Side-chain preferences of a minibinder against a bacterial helix-hairpin-helix protein

The target, a helix-hairpin-helix DNA-binding motif class 1 domain-containing protein from Gammaproteobacteria, has the sequence: MVKLLKRMLFLVSLLGSGLLFAEPVNVNTADAAQIAIALDGIGMTKAEEIVRYRETHGPFLSTDDLLKVKGIGEKTVEKNRENIEFQHDPGPQ

The starting design, a helical minibinder of 73 residues, has the sequence: SPLVKRLISFVALFISEIIRVLEENEDDEEAEEEARLAIELFNLILRENPEVARVVREHPDEILRAVREKLAQ

In silico complex, binder last:
Amino acid sequence: MVKLLKRMLFLVSLLGSGLLFAEPVNVNTADAAQIAIALDGIGMTKAEEIVRYRETHGPFLSTDDLLKVKGIGEKTVEKNRENIEFQHDPGPQ
Amino acid sequence: SPLVKRLISFVALFISEIIRVLEENEDDEEAEEEARLAIELFNLILRENPEVARVVREHPDEILRAVREKLAQ
């Protein structure tokens, strides 16, 4: 419940930051809202499943890994293929 | 236009999340209050961001279609 306002404020921050317009979307680093905005046929529920999957099973290495997420099929991956990035970001961690 | 498409998707997600919360939480006063605040925030976004307001004004059917798609996902 309380989470609606936090989610809306996060969406506003995306608008102000310019991250909405980054192409392609990195499915290993992007938040669920960014994924839902960037990918056709993926709403907030499926985007949250993507984030949950990478948190429990490790980063996506290919589109084949995305097919393992519940509710994501070949047609969805195919129509978004050119808009999906899997760049590994090693970061200082 | 890639920019227009991304703004349509942004607006559609904003709207669909408000609708989803209200549908999933009928008769919940807290949910209703949060939705009212989110609608006020949406109005503020339109006032402060003329490009977003222009997209809403010029592409209402695409936004409505996108809202329905986001709610189905």

The site combines a largely hydrophobic stretch of the target, from M1 to F21, with a more polar surface that includes E23, N83 and residues between A33 and K46. The binder lays its first helix across both regions, while its second helix meets the hydrophobic stretch and its C-terminus reaches target G41, I42 and K46. All structures and binding outcomes here are computed, and no affinity measurement supports them. Each trial mutates the best design so far and is compared with it.

Following K5V and F10M, both in the binder's first helix, the complex is predicted to show impaired binding. Binder K5 forms a salt bridge with target D40, and binder F10 rests on target L11, L15 and L20, whereas the mutant cannot be placed reliably on the target. Losing either the charge pair or the broad aromatic surface could be responsible. Neither mutation is kept.

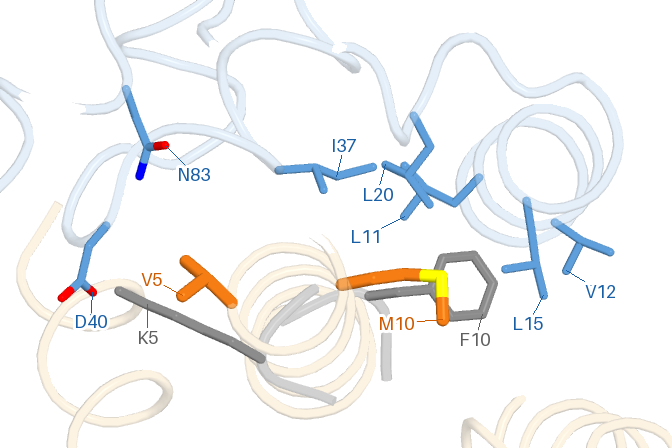
F10M and K5V near target L11, L15, L20 and D40, with old side chains in gray, new ones in orange and target residues in blue. Only one of the repeated predictions is pictured each time, with dashes for its possible hydrogen bonds; the text follows the consensus of the predictions, so the two can differ.

Together, E34K, A38D and I45T in the second helix are likely to be detrimental to binding. Binder E34 lies against target M1 and V2 and hydrogen-bonds to the V2 backbone, A38 grazes target L4 and M8, and I45 contacts target V12. The mutant has no dependable bound arrangement. Charged and polar groups may suit this hydrophobic face poorly, but no single mutation can be blamed, and all are discarded.

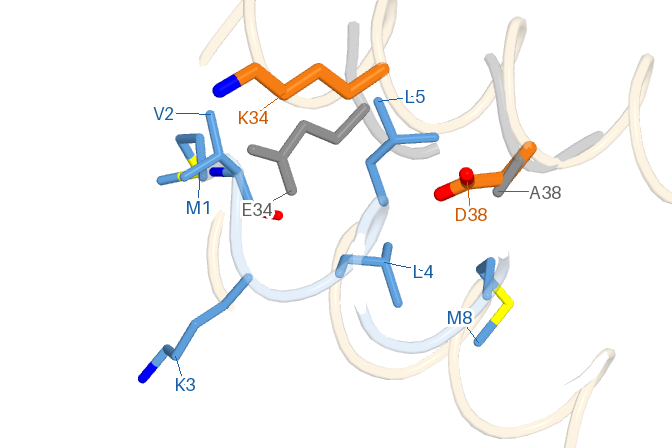
E34K and A38D beside target residues M1 to L5 and M8.

With N49L, in a binder loop, affinity will probably stay put. Asparagine and leucine both merely brush target L15, so the added hydrophobicity seems to find little to bury. Elsewhere, binder A38 gains contact with target L4, while some packing on target M1 and R7 is lost. The starting design is retained.

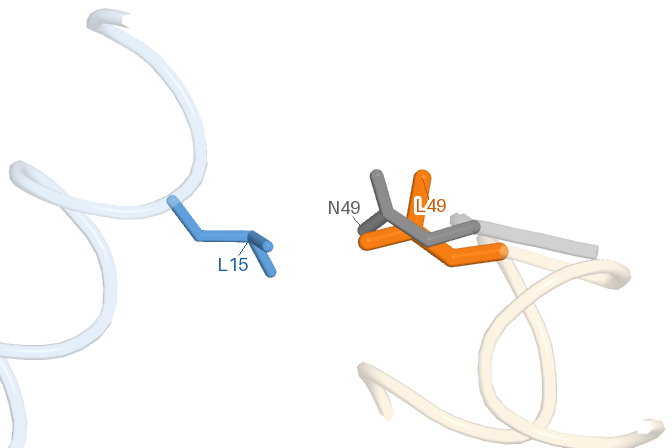
N49L beside target L15.

After L3E, near the start of the first helix, the modelled complex shows improved binding. Both side chains lie against target F21, so the contacts do not explain the gain. Glutamate may keep that contact through its methylene groups while its charge suits the helix N-terminus. L3E is carried forward.

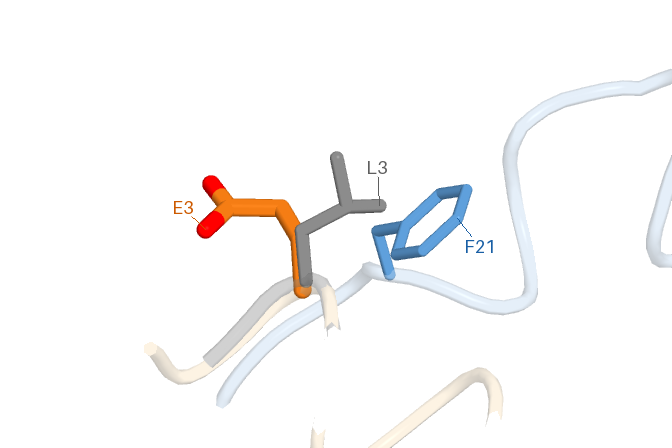
L3E beside target F21.

Q73N, at the binder's C-terminus, is likely to be beneficial for binding. Glutamine contacts target G41 and K46, with hydrogen bonds to the backbones of I42 and K46. Asparagine gives up the bond to I42 but packs against that residue, adds a backbone-to-backbone bond with target G43 and makes a further bond to K46. The shorter amide appears to seat the chain end more snugly, even though binder E69 now approaches the like-charged target D40. Q73N is kept.

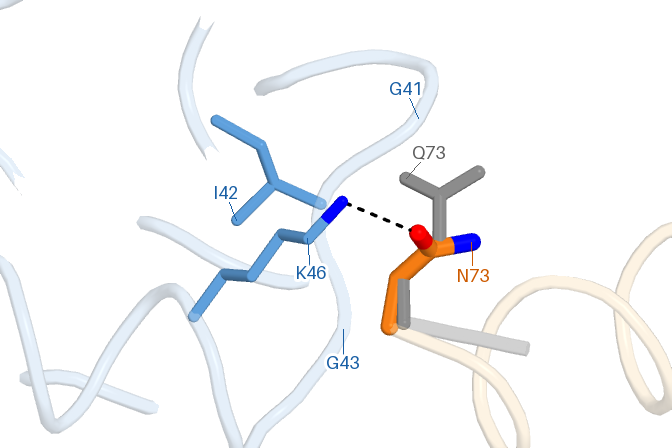
Q73N among target G41, I42, G43 and K46.

In the event of R20E, in the first helix, affinity will probably decrease. Binder R20 hydrogen-bonds to target T45, whereas glutamate makes no lasting contact. The shorter side chain, which cannot donate a hydrogen bond when charged, presumably fails to replace that link. Arginine stays.

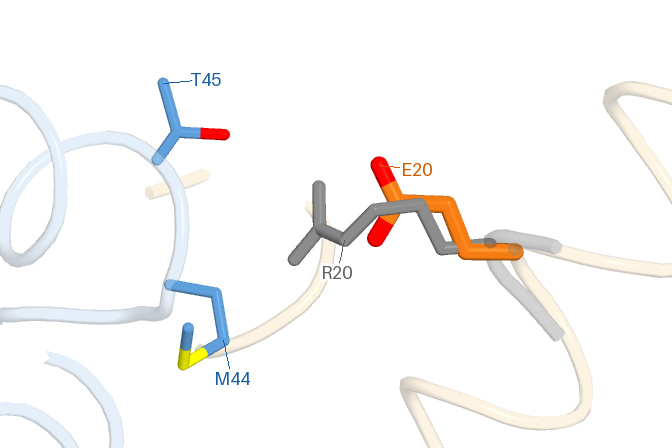
R20E near target M44 and T45.

Following L13K, the complex is predicted to show severely impaired binding. Binder L13, midway along the first helix, nestles among target A33, A36, I37 and M44, and with lysine no convincing complex emerges. The likely cause is the cost of burying a charge in this nonpolar patch. The mutation is dropped.

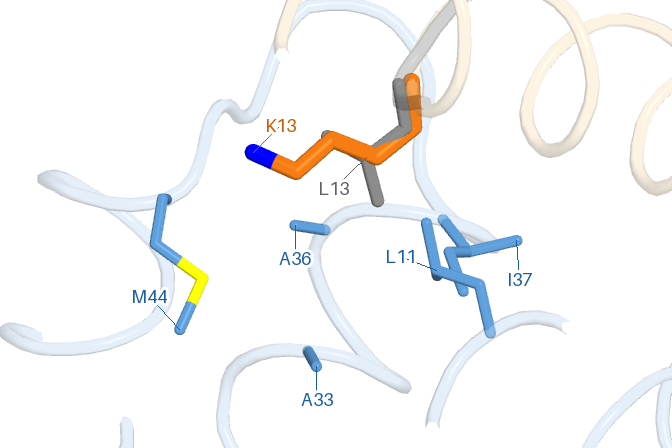
L13K among target L11, A33, A36, I37 and M44.

I18T, also in the first helix, is likely to be neutral for binding. Either residue only skims target L4 and M8, which may be why a smaller, polar side chain is tolerated. Binder F14 loses contact with target L11, and binder E69 is no longer close to target D40. Isoleucine is retained.

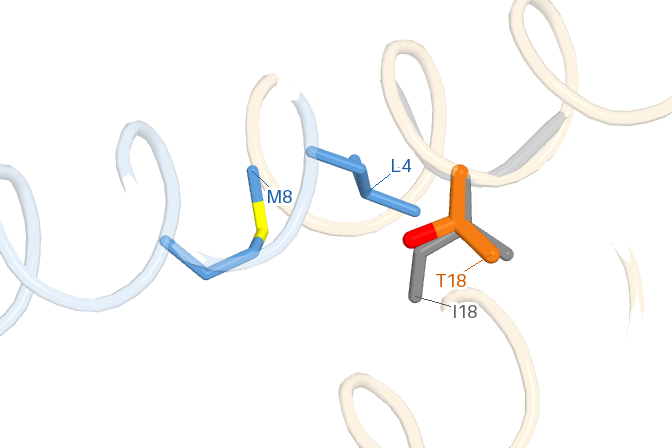
I18T beside target L4 and M8.

With A35F, E69L and N73H together, affinity will probably fall sharply. In the second helix, phenylalanine at 35 reaches target L4 no better than alanine does, and binder E34 loses contact with target L5. In the fourth helix, leucine at 69 removes the like-charge pairing with target D40 but makes no steady contact. Histidine at 73 keeps only the packing on target G41 and the backbone bond with K46, giving up the other links to I42, G43 and K46. This thinner network is a plausible cause, although the trial does not isolate it. None of these mutations is kept.

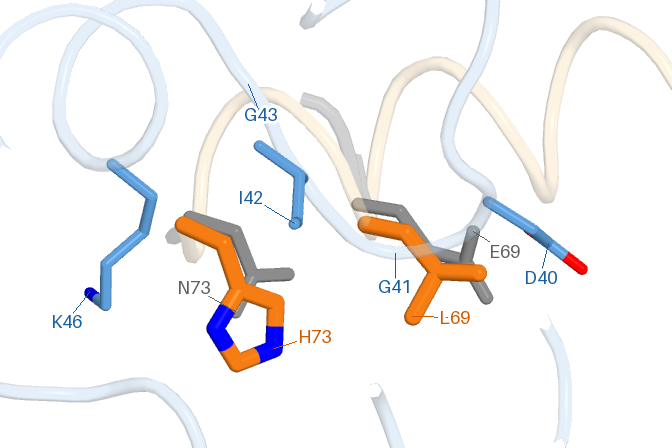
N73H and E69L near target D40, G41, I42, G43 and K46.

After S9D, in the first helix, the modelled complex shows essentially unchanged binding. Serine hydrogen-bonds to the backbone of target I37. Aspartate still touches I37, but loses the bond and places a negative charge near target D40. New packing of binder R6 on target L20 and I37 may compensate. Elsewhere, like charges meet between binder R20 and target R7, and part between binder E69 and target D40. Serine stays.

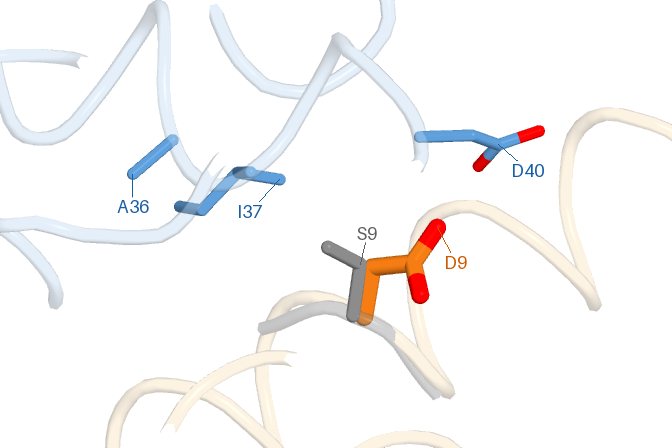
S9D near target A36, I37 and D40.

P2R and A38S, taken together, are likely to be beneficial for binding. At the start of the first helix, proline hardly reaches target E23, whereas arginine forms a salt bridge with it. In the second helix, serine trades alanine's packing on target L4 for glancing contact with L4, L5 and M8, and binder E34 loses contact with L5. The salt bridge is the more obvious explanation, but neither mutation is tested alone. Both are carried forward.

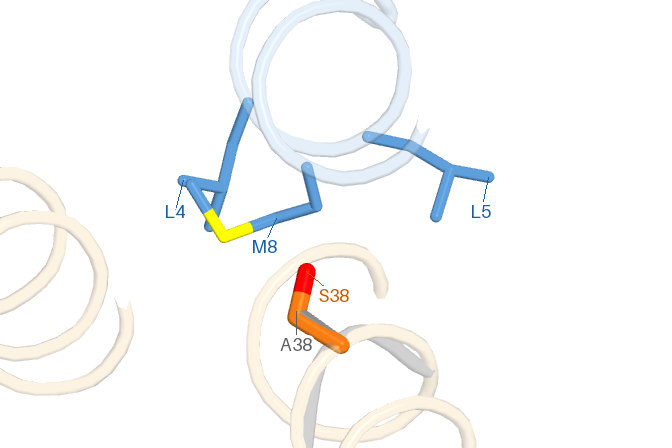
A38S beside target L4, L5 and M8.

In the event of L7I, in the first helix, affinity will probably drop steeply. Leucine rests on target F21, while isoleucine makes no stable contact. Binder R2 and R6 also lose their salt bridges with target E23, and their hydrogen bonds rearrange around target A22, E23 and N83. Since the two residues are isomers, shape is the likely issue: branching next to the backbone may keep isoleucine from reaching the ring and unsettle its neighbours. Leucine is retained.

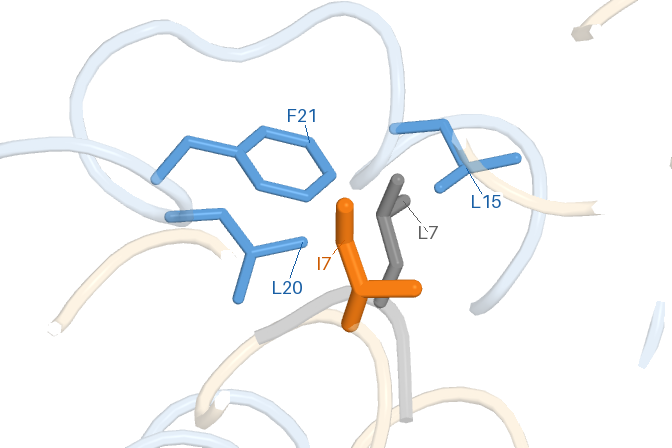
L7I near target L15, L20 and F21.

Following E3L, which restores the original residue, the complex is predicted to show impaired binding. Either side chain again contacts target F21, so the contacts offer no reason. The result agrees with the earlier trial at this position, and glutamate stays.

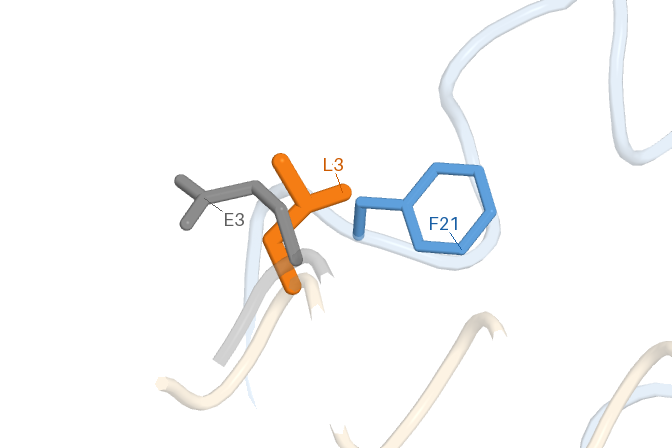
E3L beside target F21.

E69R, in the fourth helix, is likely to be neutral for binding. Glutamate here touches target G41, while arginine makes no persistent contact and does not pair with target D40. A complementary charge seems to offer little unless it engages its partner. The mutation is not kept.

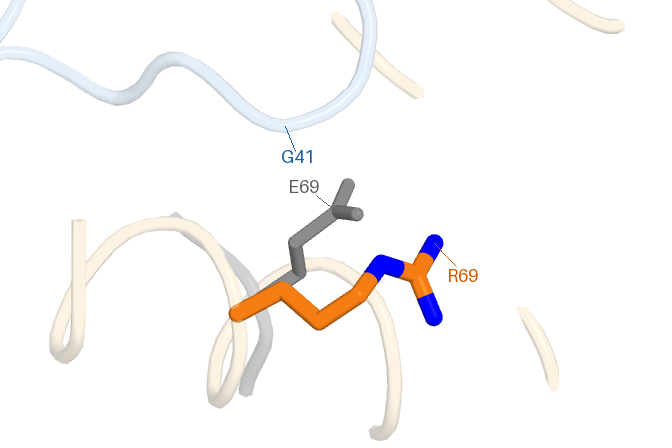
E69R near target G41.

With F14M and V21F in the first helix and I45V in the second, affinity will probably increase. Each position keeps its partners: residue 14 meets target M8 and L11, residue 21 target L4, and residue 45 target V12. Around them, binder F10 gains contact with target V12, and binder I18 and S38 settle onto target M8. Redistributing nonpolar bulk seems to tighten the fit, though the credit cannot be divided. All three are carried forward.

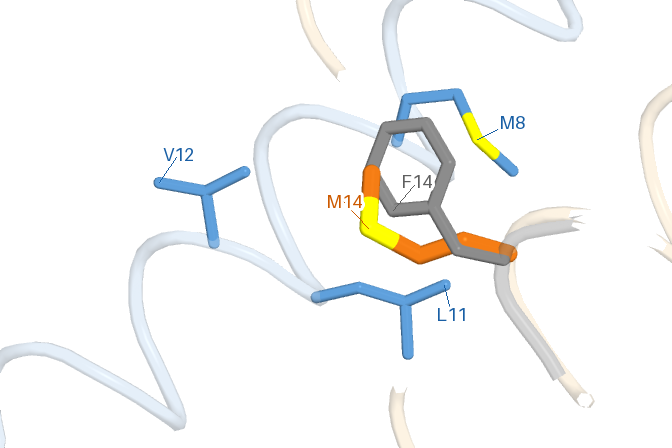
F14M beside target M8, L11 and V12.

After D27G, in the loop between the first two helices, the modelled complex shows unchanged binding. Neither residue contacts the target consistently, which probably explains the indifference. Binder E34 gains a hydrogen bond to the backbone of target K3, while binder L37 loses contact with target L5. Aspartate is retained.

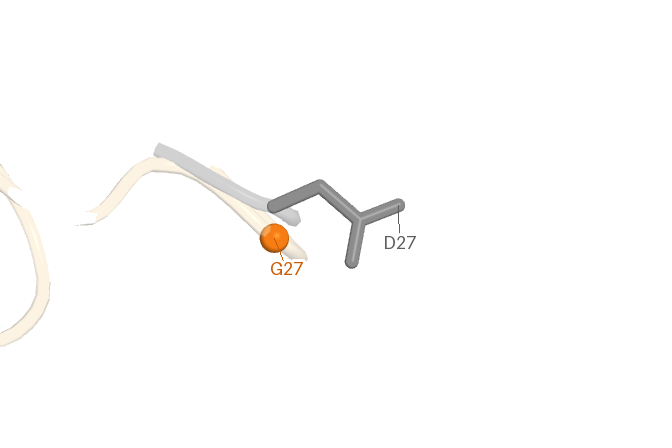
D27G, with no target residue close enough to be drawn.

The best design overall carries P2R, L3E, F14M, V21F, A38S, I45V and Q73N. It is predicted to bind far better than the starting design, with a confidently modelled interface, and its sequence is: SREVKRLISFVALMISEIIRFLEENEDDEEAEEEARLSIELFNLVLRENPEVARVVREHPDEILRAVREKLAN

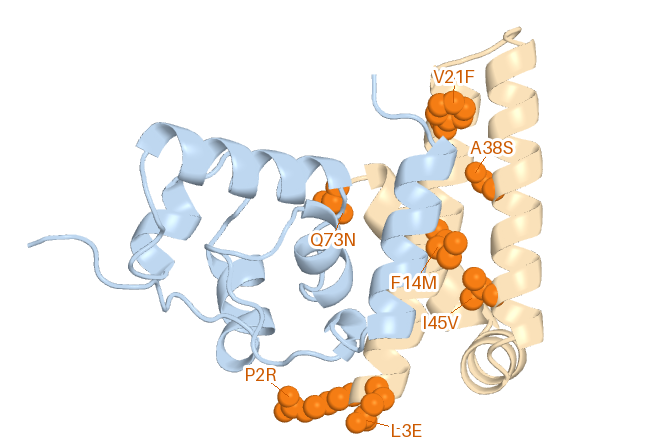
The whole final complex, with the target in pale blue, the binder in pale orange and side chains that differ from the start as orange spheres.

The predictions favor a binder whose first helix carries a closely fitted nonpolar face. Leucine at 7 meets target F21, and leucine at 13 covers target A36, I37 and M44. Binder F10, M14 and F21, supported by L37, L41 and V45 in the second helix, cover the target's hydrophobic stretch from L4 to L20, although evidence on positions 10, 14, 21 and 45 comes only from combined mutations.

Around this core, the favored design presents arginines at 2 and 6 to target E23 and glutamate at 17 to target R7. The predictions also prefer glutamate to leucine at 3, arginine to glutamate at 20, and a short amide at 73 against target G41 to K46. Positions 9, 18, 27, 49 and 69 tolerate the single substitutions tried without a predicted gain. The clearest things to avoid are lysine at 13 and isoleucine at 7, while grouped trials also counsel caution over histidine at 73, the joint loss of binder K5 and F10, and several polar substitutions at once on the second helix's contact face.